A minibinder against a bacterial reactive intermediate/imine deaminase

A lone phenylalanine lies among the threonines, valines and charged residues of a mostly helical site on the target, a bacterial reactive intermediate/imine deaminase. A 93-residue minibinder faces this site with four strands. Both the structures and the outcomes described here come from computation, and remain plausible predictions that no measurement has tested.

Target sequence: MNGRSAANPAAATQPPFSGAVLANGTLYVSGMLGTGDTAEVAATTVLTGIQNTLKAAGMTMDDLVSIQVFTPDVTNFDGFNRVYRTFFKQEYPARAFLGSGPLLNGARFEVMGTAVKR

Starting binder: GEEKVLFEGRFPFIDKETKKEGYLFIFLIRKNGKVEVLVISIDEDGNVIEFKSEDKDKVKEVIKDLIKYLKEFSKNKEVNTTPEELEEILESL

Computed backbone of the complex, before any changes:
């Protein structure tokens, strides 16, 4: 399987990147911003968005094999994890949780991931 | 101080009035001898609402609703706590 696809091809109003790309059975999910007044609200927003992107590709959160989390404030760790744990029924994906500089739109998180249908 | 997670769960819902689908996140956390409830909802349009309280009456109300829900959905494995454990927490408040 050598093809690629864009999750949202409406080019006139789209940013210059795909929401997700499917290549050789692997889904590459673009970094998604999580905004909110608390770590928990921001995590809820971004992880639900990731879940919706996976669902549109016929996948679930349990198909994630790798996830990267960027945050300008690593003290968001506990609040992120609290929400994060509720998204998985099986084993967790491989993960990095990294301090970053400021994120676009004042986001508390930017989250990207890679999924393979099981 | 020290925090202990007593309950964490995510539940699908359908709003009876609007018919919109979404998820309800519920957390019970013990901090400094008090139990805090945190409820977050997100609907299919991405609208988020957060409710947080350490008020014993509000916490008891949420625990009672959780116990009722979990007994109706006894095969639900998306949560880290049993109805019996929640009943013990409720009695301790």
């Amino acid at each position: 399987m050598n093809g690629r696809s864009a999750a949202n091809p409406a080019a006139a109003t789209q940013p210059p990147f795909s929401g997700a790309v499917l290549a050789n059975g692997t889904l590459y999910v673009s970094g998604m911003l999580g905004t909110g007044d608390t770590a928990e609200v921001a995590a809820t927003t971004v992880l639900t968005g990731i879940q919706n992107t996976l669902k549109a590709a016929g996948m679930t959160m349990d198909d994630l094999v790798s996830i990267q989390v960027f945050t300008p404030d690593v003290t968001n760790f506990d609040g992120f994890n609290r929400v994060y744990r509720t998204f998985f029924k099986q084993e967790y994906p491989a993960r990095a949780f990294l301090g970053s500089g400021p994120l676009l739109n004042g986001a508390r998180f930017e989250v990207m991931g890679t999924a393979v249908k099981r | 101080g020290e925090e202990k997670v007593l309950f964490e769960g995510r539940f699908p819902f359908i709003d009876k009035e609007t018919k919109k689908e979404g998820y309800l996140f519920i957390f019970l956390i013990r901090k400094n001898g008090k139990v805090e409830v945190l409820v977050i909802s997100i609907d299919e349009d991405g609208n988020v609402i957060e409710f947080k309280s350490e008020d014993k009456d509000k916490v008891k109300e949420v625990i009672k609703d959780l116990i009722k829900y979990l007994k109706e959905f006894s095969k639900n494995k998306e949560v880290n706590t049993t109805p019996e454990e929640l009943e013990e927490i409720l009695e301790s408040l």

Each round alters the template, meaning the best design so far, and is judged against it. All substitutions are in the binder.

Round 1. R10E+I29L changes an arginine on strand 1 that hydrogen-bonds to target Q51 and lies against F87, and an isoleucine on strand 2 that touches target R82. The result is a large predicted loss, with no reliable placement of the binder. The charge reversal is the more drastic change, but this round cannot separate the two.

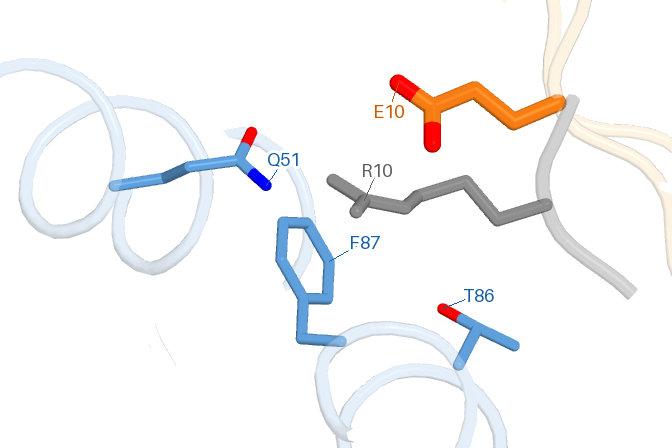
R10E is shown near target Q51, T86 and F87, with the old side chain gray, the new one orange and target residues blue. Here and below, any dashes link polar atoms that lie close in one sampled model; the description keeps to bonds found in a majority of the models.

Round 2. E8L replaces a strand 1 glutamate that rests against target R85 and forms a salt bridge with it. Predicted affinity decreases sharply, and the binding arrangement becomes uncertain. Leucine cannot pair with a positive charge, which probably accounts for the loss.

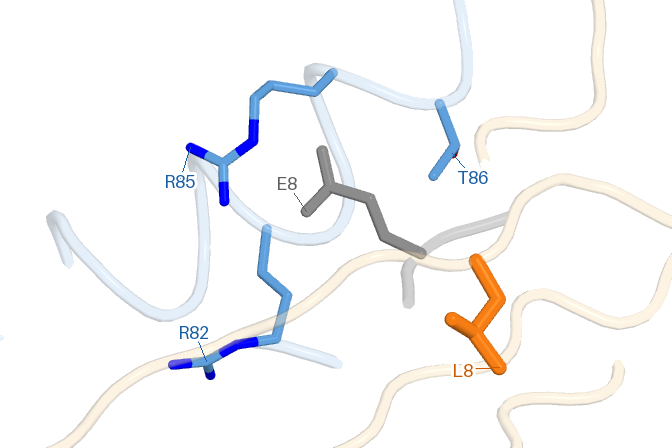
E8L is overlaid on the template's pose beside target R82, R85 and T86.

Round 3. F25V alters the strand 2 phenylalanine that contacts target T44, V83 and F87. The variant comes out far behind in the prediction and has no dependable pose. Valine is presumably too short to span this relatively nonpolar patch.

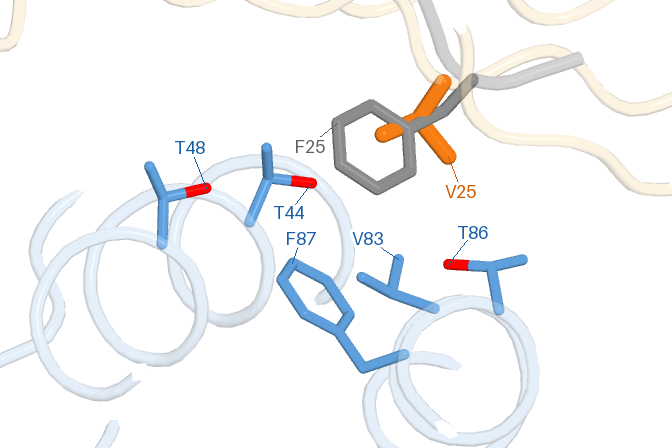
F25V appears with target T44, T48, V83, T86 and F87.

Round 4. E8Q+I42H changes the partner of target R85 together with a strand 3 isoleucine that sits on target T44 and T48. The pair is predicted to impair binding severely, leaving no trustworthy complex. Either the missing charge or the polar ring against the threonines could be responsible.

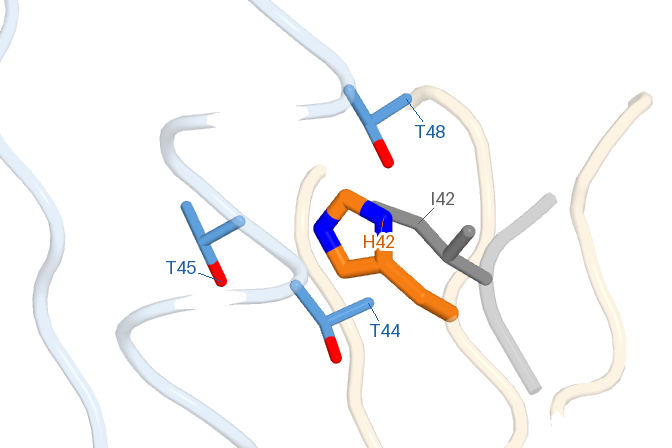
I42H is drawn against target T44, T45 and T48.

Round 5. I29L, now alone, exchanges the isoleucine beside target R82 for its isomer. Predicted affinity is essentially unchanged, and the template stays. Leucine keeps the same contact, which points to R10E as the likely cause of the loss in round 1.

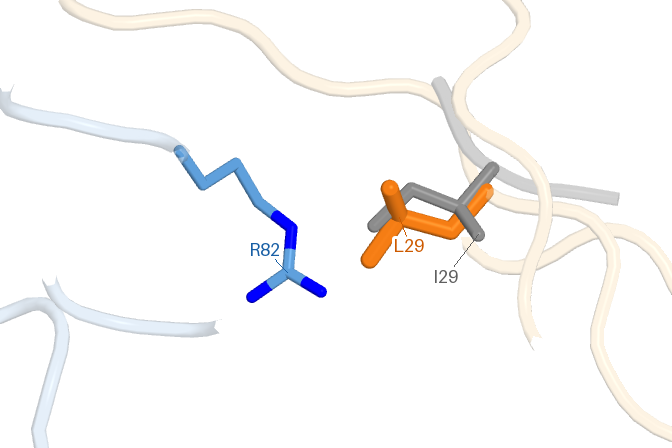
I29L is shown next to target R82.

Round 6. I40V removes one carbon from a strand 3 side chain that touches target E40 and T44. The modelled interface deteriorates greatly, and the binder can no longer be placed with confidence. Such sensitivity suggests that the fit here depends on the full reach of isoleucine.

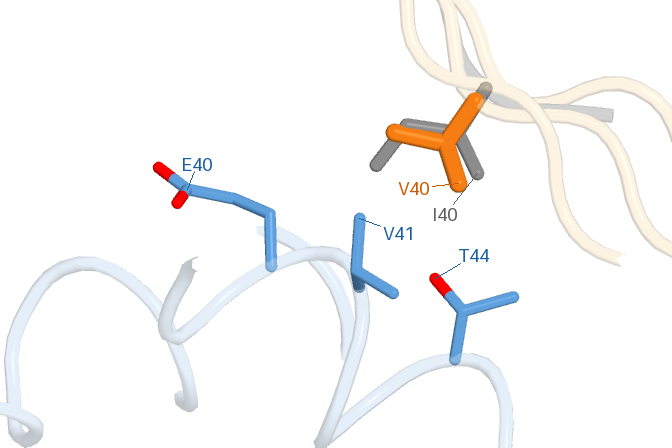
I40V is seen with target E40, V41 and T44.

Round 7. E8Y puts an aromatic ring in place of the glutamate paired with target R85. A large predicted loss follows, without a credible pose. Tyrosine can stack against arginine, but that apparently does not replace the salt bridge.

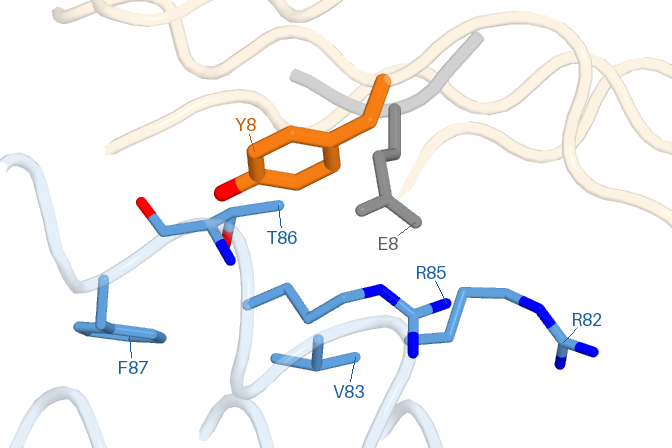
E8Y is superimposed on the template's pose among target R82, V83, R85, T86 and F87.

Round 8. E78D shortens a loop glutamate that lies along target K89 and pairs with its charge. The prediction is about level, so the substitution is not kept. Aspartate only grazes the lysine, suggesting that this salt bridge contributes little.

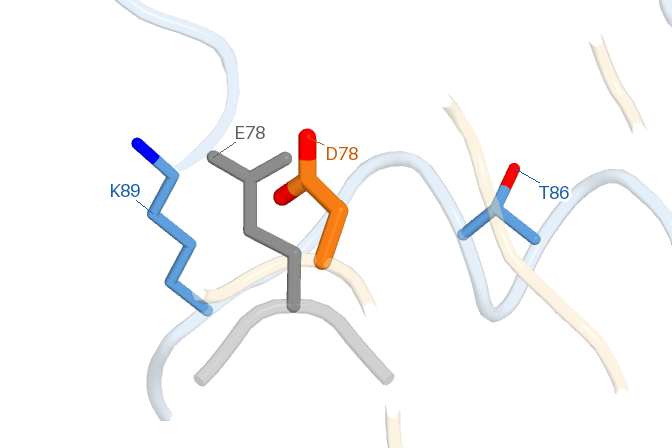
E78D appears beside target T86 and K89.

Round 9. I40Q+E50L alters the isoleucine over target E40 and T44, and a strand 4 glutamate that hydrogen-bonds to target T38, touches V41 and approaches the like-charged E40. Predicted affinity decreases steeply, and no reliable complex emerges. Any relief of repulsion is perhaps outweighed by lost nonpolar packing, the lost hydrogen bond, or both.

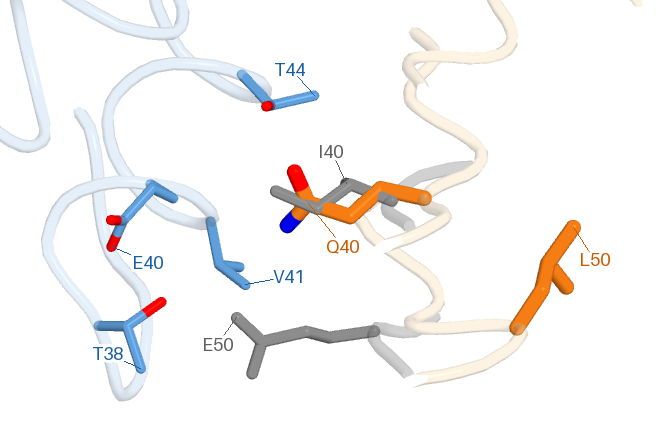
I40Q+E50L is laid over the template's pose with target T38, E40, V41 and T44.

Round 10. F25W+I40R enlarges both the ring against target T44, V83 and F87 and the side chain against target E40 and T44. This design comes out far behind in the prediction, its placement unresolved. Arginine could in principle pair with target E40, but either larger residue may crowd the closely fitted centre.

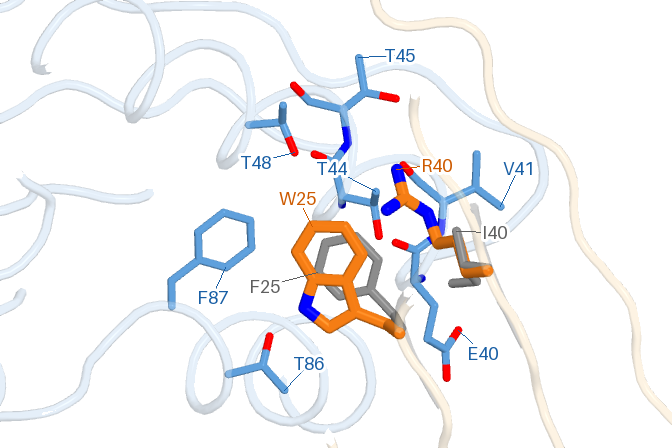
F25W+I40R is overlaid on the template's pose near target E40, V41, T44, T45, T48, T86 and F87.

Round 11. L38I+K52R changes a strand 3 leucine touching target E40 and a strand 4 lysine with no consistent target contact. The outcome is a large predicted gain, and the variant becomes the template. Binder R52 forms a salt bridge with target E40, while I38 only brushes target E40 and R82. Elsewhere, binder E50 gains packing against target T38, and binder Y23 loses its packing against target Q51 but keeps a hydrogen bond to it. The new charge pair is a plausible explanation, although neither substitution is tested alone.

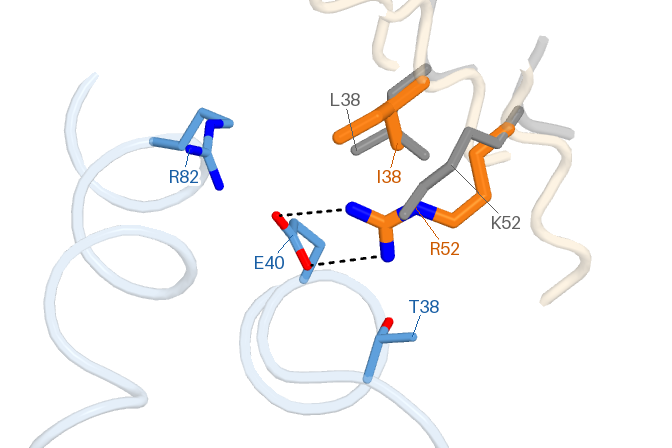
L38I+K52R is shown with target T38, E40 and R82.

Round 12. I42Q places an amide where isoleucine meets target T44 and T48. The modelled interface deteriorates greatly. Glutamine retains both contacts and adds a hydrogen bond to target T48, yet binder R10 loses a hydrogen bond to the target T86 backbone, Y23 its bond to target Q51, and F25 its contact with target V83. A locally reasonable interaction seems to shift the neighbouring strands out of place.

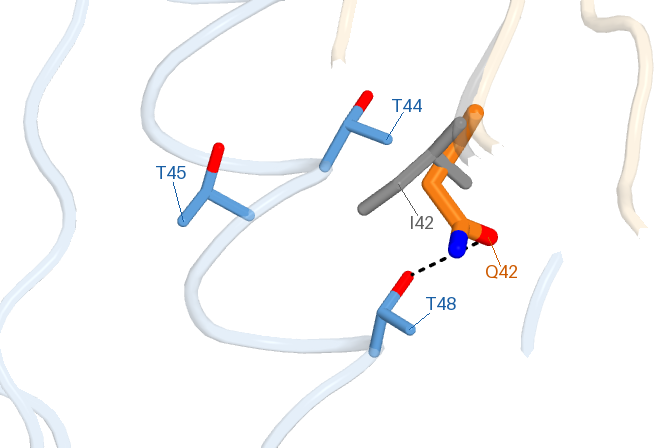
I42Q is drawn beside target T44, T45 and T48.

Round 13. E8D shortens the acid paired with target R85 while preserving its charge. The substitution is predicted to impair binding. Aspartate makes only glancing contact with target R85 and T86, so the salt bridge appears to need length as well as charge.

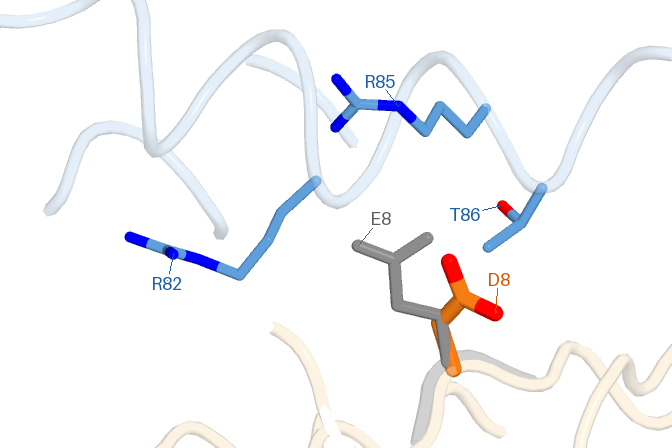
E8D appears with target R82, R85 and T86.

Round 14. K77E reverses the charge of a loop residue that has no persistent contact with the target. Predicted affinity holds steady, and the template is retained. The glutamate likewise finds no partner, probably because it lies outside the interface.

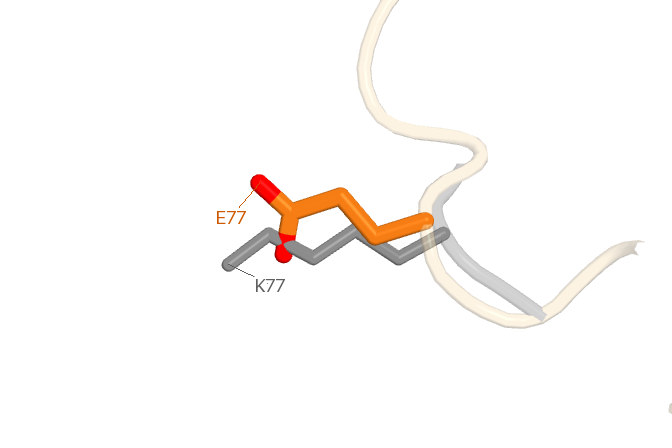
K77E is shown with no target residue near enough to draw.

Round 15. Y23L replaces the strand 2 tyrosine that hydrogen-bonds to target Q51. The variant comes out behind in the prediction. Leucine scarcely reaches target T48 and Q51, and binder R10 loses its hydrogen bonds to target Q51 and the T86 backbone. The tyrosine may therefore help to organize a small polar network.

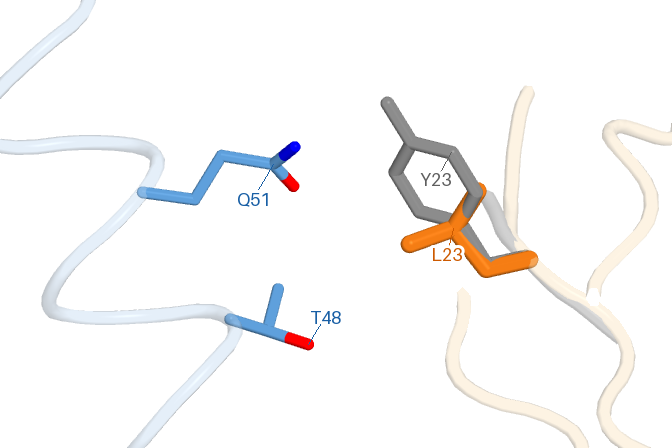
Y23L is seen next to target T48 and Q51.

Round 16. V5D introduces an acid on strand 1, where valine lightly touches target R85. Predicted affinity increases, and the substitution is carried forward. Aspartate forms salt bridges with both target R82 and R85, and binder R52 gains contact with target T38. The gain probably comes from giving two neighbouring arginines a complementary charge at a previously underused position.

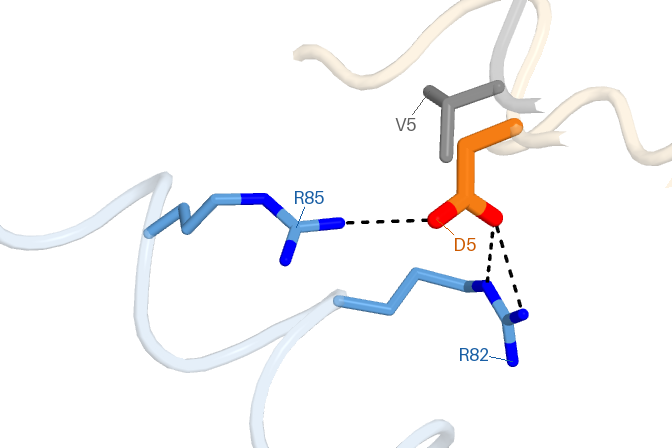
V5D is drawn with target R82 and R85.

Round 17. S41A+V79S changes a strand 3 serine and a loop valine, neither in regular contact with the target. The prediction shows no appreciable change, and the pair is not adopted. Neither new residue engages the target, which likely explains the indifference.

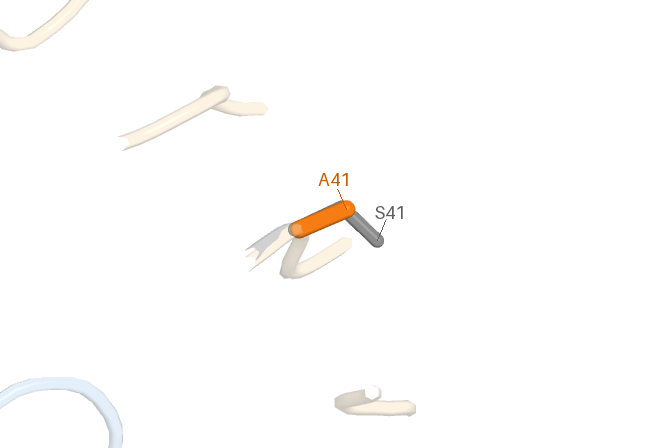
S41A appears without any target residue in drawing range.

The best design is the template from round 16, which carries V5D+L38I+K52R. It comes out far ahead of the starting binder in the prediction, and its interface is modelled with confidence.

Final binder: GEEKDLFEGRFPFIDKETKKEGYLFIFLIRKNGKVEVIVISIDEDGNVIEFRSEDKDKVKEVIKDLIKYLKEFSKNKEVNTTPEELEEILESL

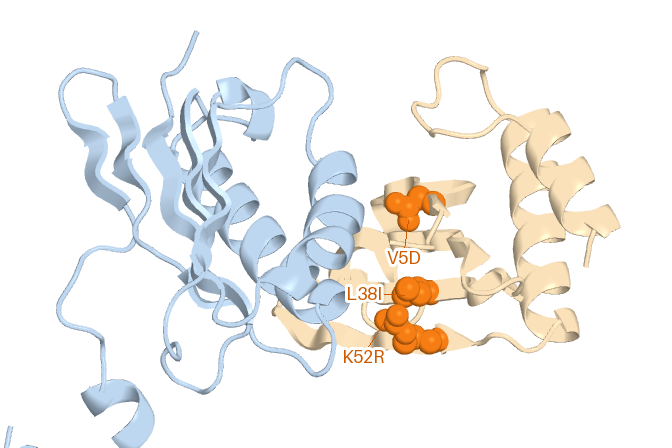
The whole final complex shows the target in pale blue, the binder in pale orange and the side chains that differ from the start as orange spheres.

The predictions favor a closely fitted nonpolar centre: binder F25 against target T44, V83 and F87, I40 against target E40, V41 and T44, and I42 against target T44 and T48. Beside it, they favor binder R10 and Y23 as hydrogen-bond partners for target Q51. Around the edge they favor complementary charges, with D5 reaching target R82 and R85, a full-length glutamate at position 8 reaching target R85, and R52, introduced together with I38, pairing with target E40.

The changes to avoid, on the same computed evidence, are smaller side chains at binder positions 25 and 40, a polar one at 42, loss of the tyrosine at 23, and a neutral or shorter residue at 8. Larger or polar replacements at 25 and 40, and an acid at 10, also look unfavorable, though they are seen only in combinations. Binder positions 29, 41 and 77 to 79 tolerate the substitutions tried but offer no predicted gain.